Q: What is the target, and where does the binder sit?

A: It is a DUF2795 domain-containing protein from Nocardia, possibly just one domain of it. The site spans two helical stretches and nearby loops. All structures and binding outcomes here are computed rather than measured.

Q: The target sequence is: MAGQTNPIQIEKYLGGVNYPVGRDVLVATAKKHSAPPAVIKVLEELPASETFDGPVQVSEATGPLT

The starting design, a 92-residue minibinder, is: LSERDAREIGILMAQLVEAAGVEDDGDVGNIVSVFAYLLRRNSPEEVKRMAREVVGDAEPDVERFKELLRAYIRNYEKPREFAEAVLRAVGQ

Modelled complex:
């Protein structure tokens, strides 16, 4: 299946995140909510060392293109 | 953002709240922030299309959405103007 980078789809699976958080928390949260593989892949491509202050920062990093 | 666009986007947000299982005003705020971000970069029509792809035929609970949105507005600052416009458009 083609990857999906729609920020709304990603946000659907990130409920309950207490920002600021790192990539690993985002990936774990999405997995907990049974996110599709395309969403997990996009989140796993985020910089491991970066802290995200909110969903807009996540969207900017994962959106059509960083 | 027209009043019609705000109303239609508000309904889509309500659908997303139900589809995502949102129970918390903080989670509603996250949804609001993503929509505000997209509206700065995309037409309302594109944002609605993107939202429909995610929510499909989910049933909205507009009253529950409004309650969560009011709680968000009370407790947070940004993006307050957009959140207030959505709340007004879906029938305060």
């Amino acid at each position: 299946m083609a990857g999906q980078t729609n920020p709304i789809q990603i946000e659907k699976y990130l409920g309950g995140v207490n920002y600021p958080v790192g990539r690993d928390v985002l990936v774990a949260t999405a997995k907990k909510h049974s996110a599709p593989p395309a969403v997990i892949k996009v989140l796993e491509e985020l910089p491991a060392s970066e802290t995200f202050d909110g969903p807009v920062q996540v969207s900017e990093a994962t959106g059509p293109l960083t | 953002l027209s009043e019609r666009d705000a109303r239609e986007i508000g309904i889509l947000m309500a659908q997303l709240v139900e589809a995502a299982g949102v129970e918390d005003d903080g989670d509603v705020g996250n949804i609001v922030s993503v929509f505000a971000y997209l509206l700065r970069r995309n037409s309302p029509e594109e944002v609605k299309r993107m939202a429909r792809e995610v929510v499909g035929d989910a049933e909205p609970d507009v009253e529950r959405f409004k309650e969560l949105l009011r709680a968000y507005i009370r407790n947070y600052e940004k993006p307050r103007e957009f959140a207030e416009a959505v709340l007004r458009a879906v029938g305060q």

How do they meet?

A: The binder's L16 and A20 in helix 1, F35 and L38 in helix 2, and V54 in helix 3 gather around the target's I8 and K12. Helix 2 also reaches the target's G15 and G16 and its helix around P55. Each variant edits the reference, meaning the best binder so far.

Q: Do F35N and V54Y weaken the predicted interaction?

A: Yes, greatly. The binder's F35 and V54 both rest against the target's I8, with V54 also touching Q9 and K12. The variant yields no reliable pose, so its contacts are unknown. Lost hydrophobic cover or crowding by tyrosine could be responsible.

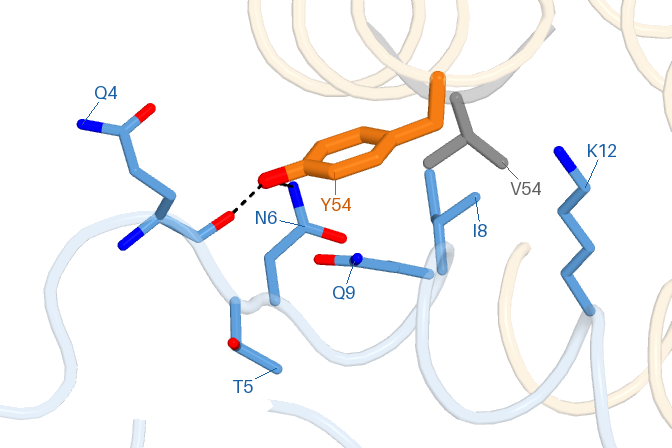
V54Y near the target's N6, I8, Q9 and K12, with the old side chain gray, the new one orange and target residues blue. Throughout, dashed lines are the polar contacts of just the one model drawn; the description keeps to bonds found in a majority of the models.

Q: With A19P and A51L, is the binder expected to become less sticky?

A: Yes, far less sticky in the prediction. Position 19 only grazes the target's K12 either way, but proline may distort helix 1. In helix 3, leucine presses on the target's I8, which A51 only brushes. Meanwhile, the binder's L16 loses both I8 and K12.

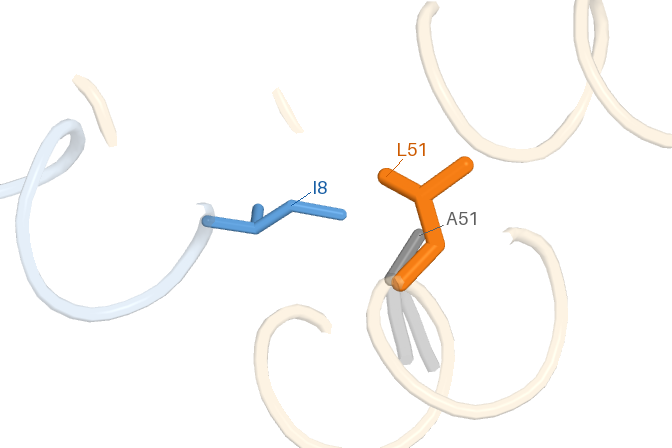
A51L beside the target's I8.

Q: Is it correct that V54A outperforms the reference in predicted binding?

A: Correct; it is predicted to outperform it and becomes the reference. Alanine keeps valine's contacts with the target's I8 and Q9, while a backbone hydrogen bond replaces the packing against K12. The binder's E53 also gains a hydrogen bond to the target's N6. The smaller side chain probably lets helix 3 settle closer.

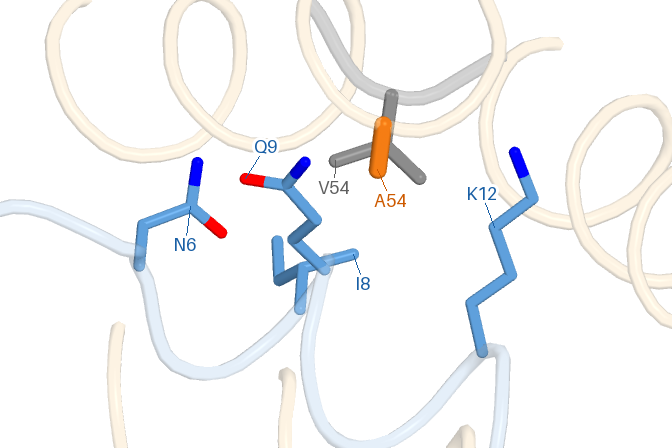
V54A with the target's N6, I8, Q9 and K12.

Q: Do D25E and G26R bring about stronger predicted binding?

A: Yes, stronger binding is predicted, and both are carried forward. Neither original helix 2 residue touches the target steadily, nor does E25. Arginine's long polar side chain, however, hydrogen-bonds to N18 in a target loop. That is a plausible source of the gain, though the edits are not separated.

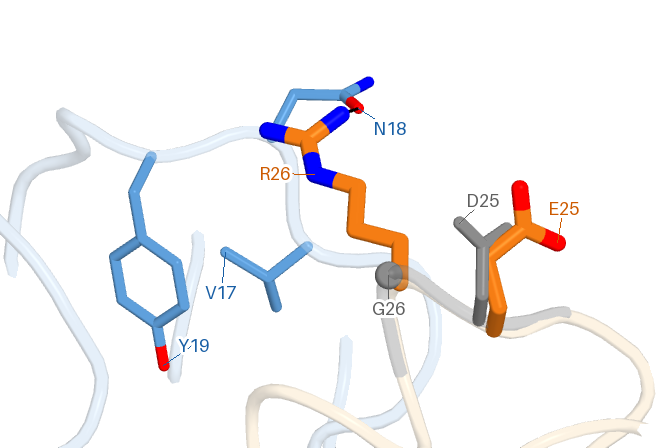
G26R and D25E with the target's V17, N18 and Y19.

Q: Would D27L and R41N be expected to raise or lower binding?

A: Lower it, most likely by a lot. The binder's D27 lies against the target's G15 and hydrogen-bonds to the backbone of G16. Leucine merely touches G16, with no polar group to offer the exposed loop backbone. Position 41, also in helix 2, has no lasting target contact either way.

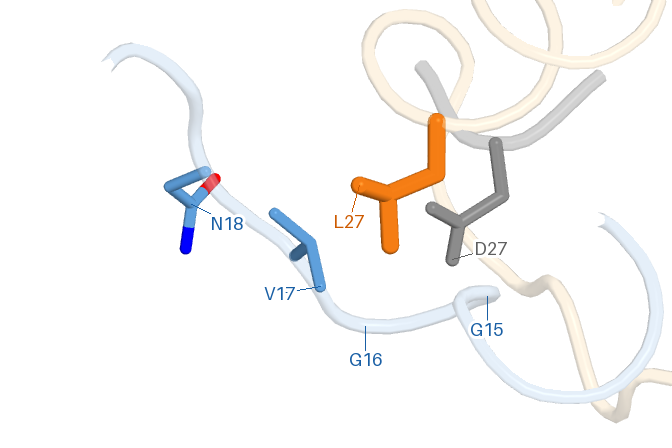
D27L by the target's G15, G16, V17 and N18.

Q: Do R26W and Y37F weaken the modelled interaction?

A: Yes, they are predicted to weaken it. Tryptophan gives up arginine's hydrogen bond to the target's N18 and finds no steady replacement. At 37 in helix 2, phenylalanine keeps tyrosine's contacts with the target's V56, S59 and E60. The lost bond is the visible change, but the missing hydroxyl may also matter.

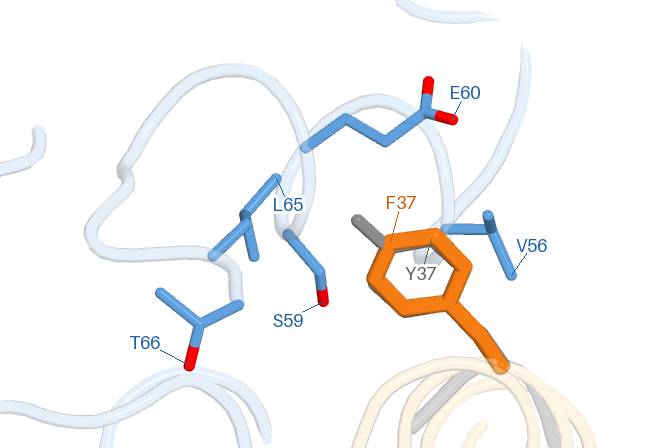
Y37F against the target's V56, S59 and E60.

Q: With F35Y and A51K, does the binder become less sticky in the model?

A: Yes, much less sticky by prediction. Tyrosine meets the target's I8 as phenylalanine does, and lysine now leans on it too, bringing polar groups near a hydrophobic side chain. The binder's E53 and A54 lose their hydrogen bonds to the target's N6 and K12, suggesting that helix 3 is nudged away.

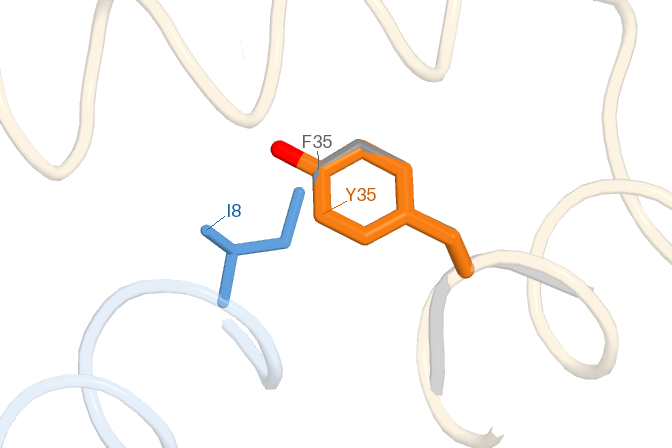
F35Y beside the target's I8.

Q: Is it correct that L38Y outperforms the reference in predicted binding?

A: Incorrect; it is predicted to underperform badly. Leucine fits against the target's P7 and I8. Tyrosine keeps P7 but leaves I8 for S59, hydrogen-bonding to its backbone. The binder's L16 also loses I8, and V34 loses P7. The new bond apparently cannot pay for the disturbed hydrophobic packing.

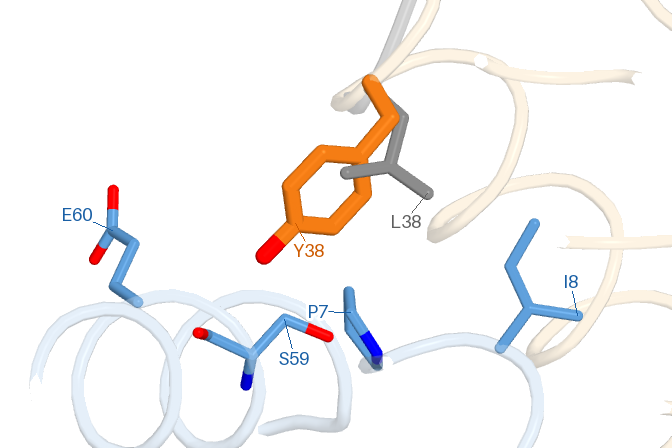
L38Y among the target's P7, I8, S59 and E60.

Q: Do A19R and Y37F bring about stronger predicted binding?

A: No, predicted binding weakens. Where alanine only skims the target's K12, arginine lies against it, putting positive charges together. F37 again preserves tyrosine's contacts. Repulsion is a reasonable explanation, but Y37F has now appeared in two weaker variants and may share the blame.

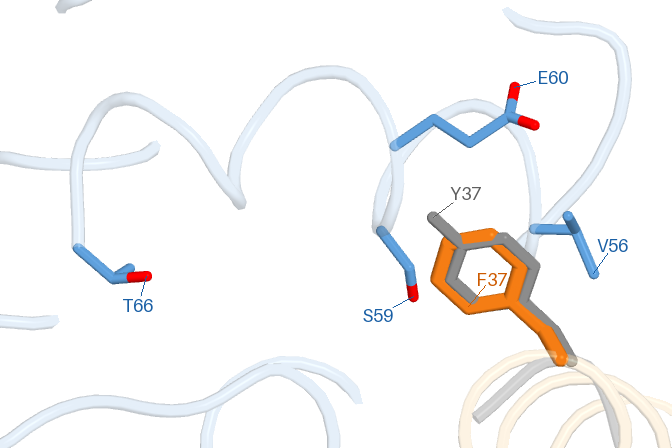
Y37F with the target's V56, S59, E60 and T66.

Q: Would M50F be expected to raise or lower binding?

A: Lower it, most likely. Both side chains at this helix 3 position touch the target's N6, and the backbone hydrogen bond to N6 survives. The contacts do not explain the decline; flexible methionine may simply fit better than a rigid ring.

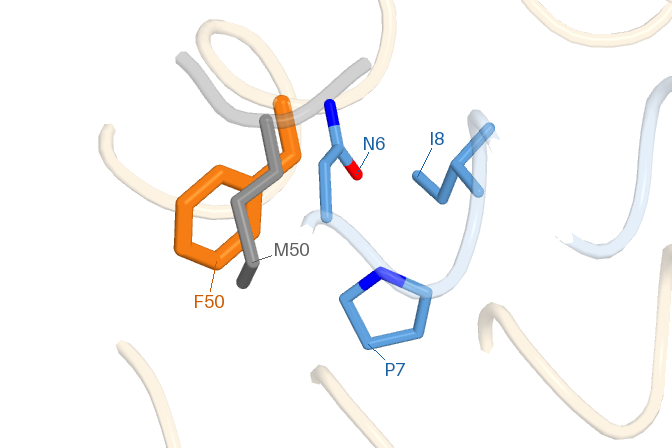
M50F near the target's N6, P7 and I8.

Q: Do R26I and A51Q weaken the predicted interaction?

A: Yes, severely. Isoleucine cannot make arginine's hydrogen bond to the target's N18. Glutamine pushes up to the target's I8, and the bond from the binder's E53 to the target's N6 disappears. This fits the idea that position 51 has little spare room.

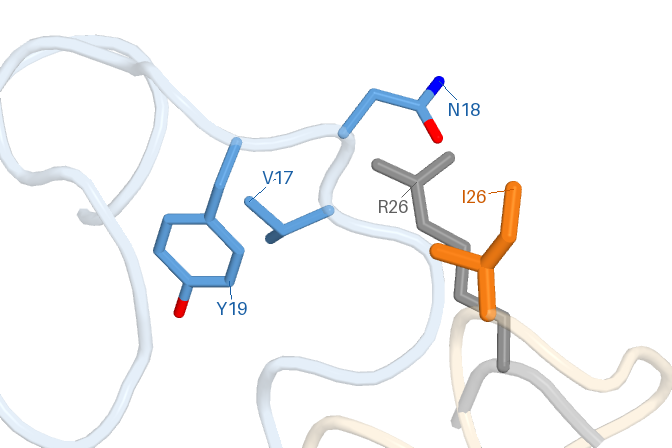
R26I with the target's V17, N18 and Y19.

Q: With R41K and A51L, is the binder expected to become less sticky?

A: Yes, far less sticky in the model. Position 41 keeps its charge and still makes no steady contact. L51 again presses on the target's I8, while the binder's V34 loses the target's P7. With so mild a partner edit, bulk at 51 is the likelier cause.

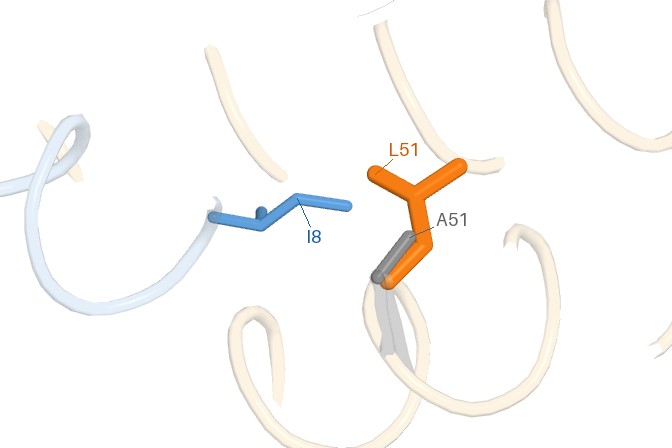
A51L next to the target's I8.

Q: Is it correct that A20Y and F35A outperform the reference in predicted binding?

A: Incorrect; they are predicted to fall far short. Tyrosine extends alanine's contact with the target's K12 to Y13 and G15, and hydrogen-bonds to the G15 backbone. But A35 cannot reach the target's I8 as phenylalanine does. Added contact at the rim may be poor compensation for a hole in the center.

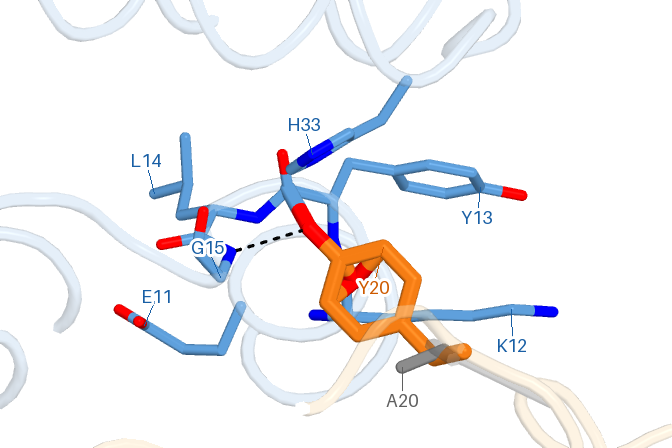
A20Y with the target's K12, Y13 and G15.

Q: Do A6L and N30D bring about stronger predicted binding?

A: Yes, stronger binding is predicted, making this the reference. The binder's position 6, in helix 1, has no steady target contact before or after. In helix 2, D30 keeps asparagine's contact with the target's P55 but places a negative charge near E11, normally a drawback. The binder's M50 gains the target's I8, while V34 loses P7. These contacts give no clear explanation, and neither edit can be credited alone.

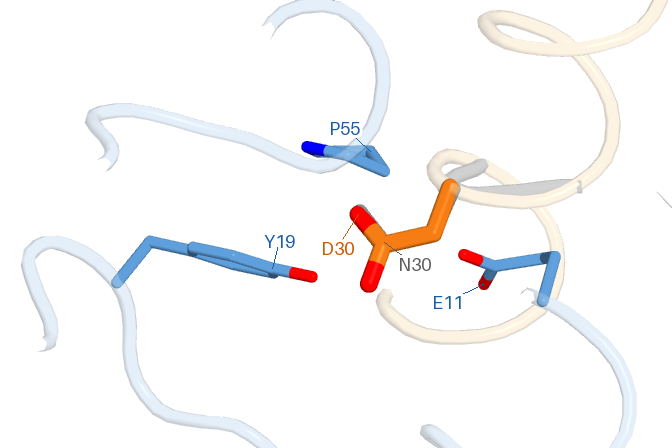
N30D near the target's E11, Y19 and P55.

Q: Would R26I and L38M be expected to raise or lower binding?

A: Lower it, most likely. The hydrogen bond to the target's N18 goes again. Methionine retains leucine's contact with the target's P7 but not I8, which the binder's L16 and M50 also lose. Leucine's branched shape may matter as well as its hydrophobicity.

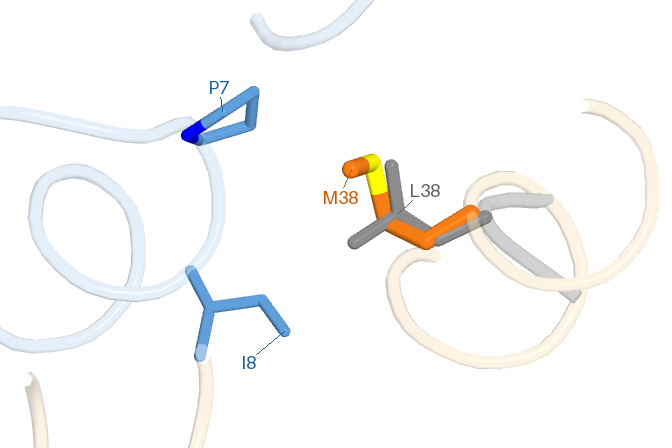
L38M beside the target's P7 and I8.

Q: Do A20K and F35Y weaken the modelled interaction?

A: Yes, a weaker interaction is predicted. Lysine keeps alanine's contact with the target's K12 and adds a salt bridge to E11, while Y35 still meets I8. No lost contact accounts for the drop. A hydroxyl in hydrophobic surroundings, or lysine's charge near K12, might outweigh the bridge.

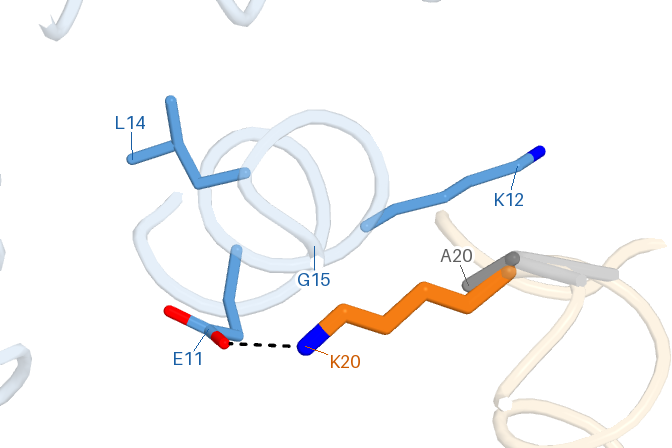
A20K with the target's E11 and K12.

Q: With L38K and A51E, is the binder expected to become less sticky?

A: Yes, far less sticky by prediction, and no dependable pose emerges. Both original residues border the target's I8, with L38 also covering P7. Burying charges against this nonpolar patch would probably be costly.

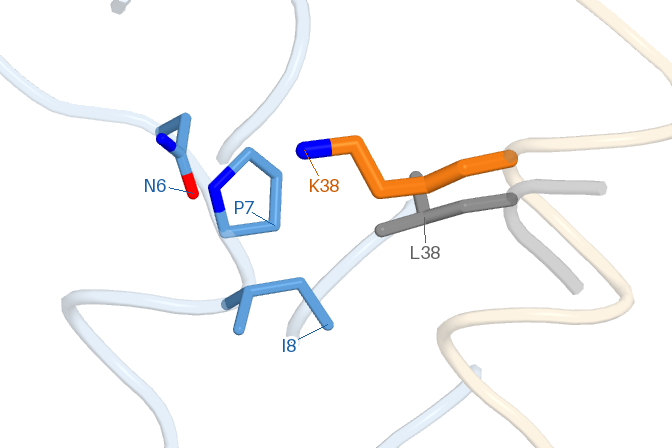
L38K near the target's N6, P7 and I8.

Q: Is it correct that D30F and Y37R outperform the reference in predicted binding?

A: Incorrect; they are predicted to underperform by a wide margin. Phenylalanine removes the charge beside the target's E11 and spreads from P55 onto I10, E11, V58 and S59. Arginine trades tyrosine's packing on the target's V56, S59 and E60 for hydrogen bonding to S59 and contact with G63. The pose shifts, and the binder's R26 loses the target's N18. The new contacts seem to come at the expense of the original fit.

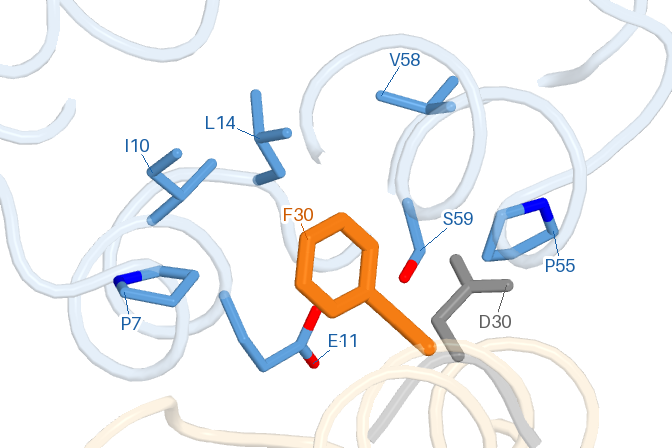
D30F with the target's I10, E11, P55, V58 and S59, the old binder overlaid on the new pose.

Q: Which design is best overall?

A: The one carrying A6L, D25E, G26R, N30D and V54A. It has a confidently modelled interface and is predicted to bind far better than the start.

Its sequence is: LSERDLREIGILMAQLVEAAGVEDERDVGDIVSVFAYLLRRNSPEEVKRMAREAVGDAEPDVERFKELLRAYIRNYEKPREFAEAVLRAVGQ

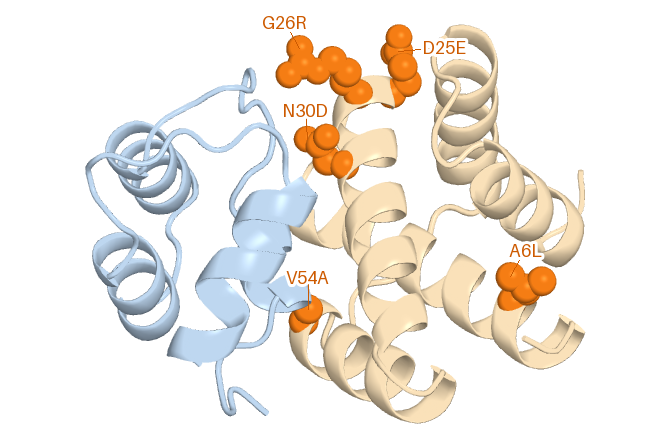
The final complex, with the target pale blue, the binder pale orange and side chains that differ from the start as orange spheres.

Q: What does this target want from a binder?

A: The predictions favor close hydrophobic packing around the target's I8, supplied by the binder's L16, F35, L38 and M50. Alanine is favored at 54 and apparently at 51, where every larger residue appears in a much poorer variant, though always with another edit.

Around that center, they favor polar side chains facing the target's loops: the binder's R26 for N18, D27 for the G16 backbone, and E53 for N6. On the target's helices, they support keeping the binder's A20 by K12, D30 and V34 by P55, and Y37 across V56, S59 and E60, although paired edits leave individual contributions uncertain.

They argue against new aromatic rings at 38 or 50, shrinking F35, and adding charge beside the target's I8 or positive charge beside K12. An extra hydrogen bond or salt bridge does not guarantee better predicted binding, particularly when the packing around I8 suffers.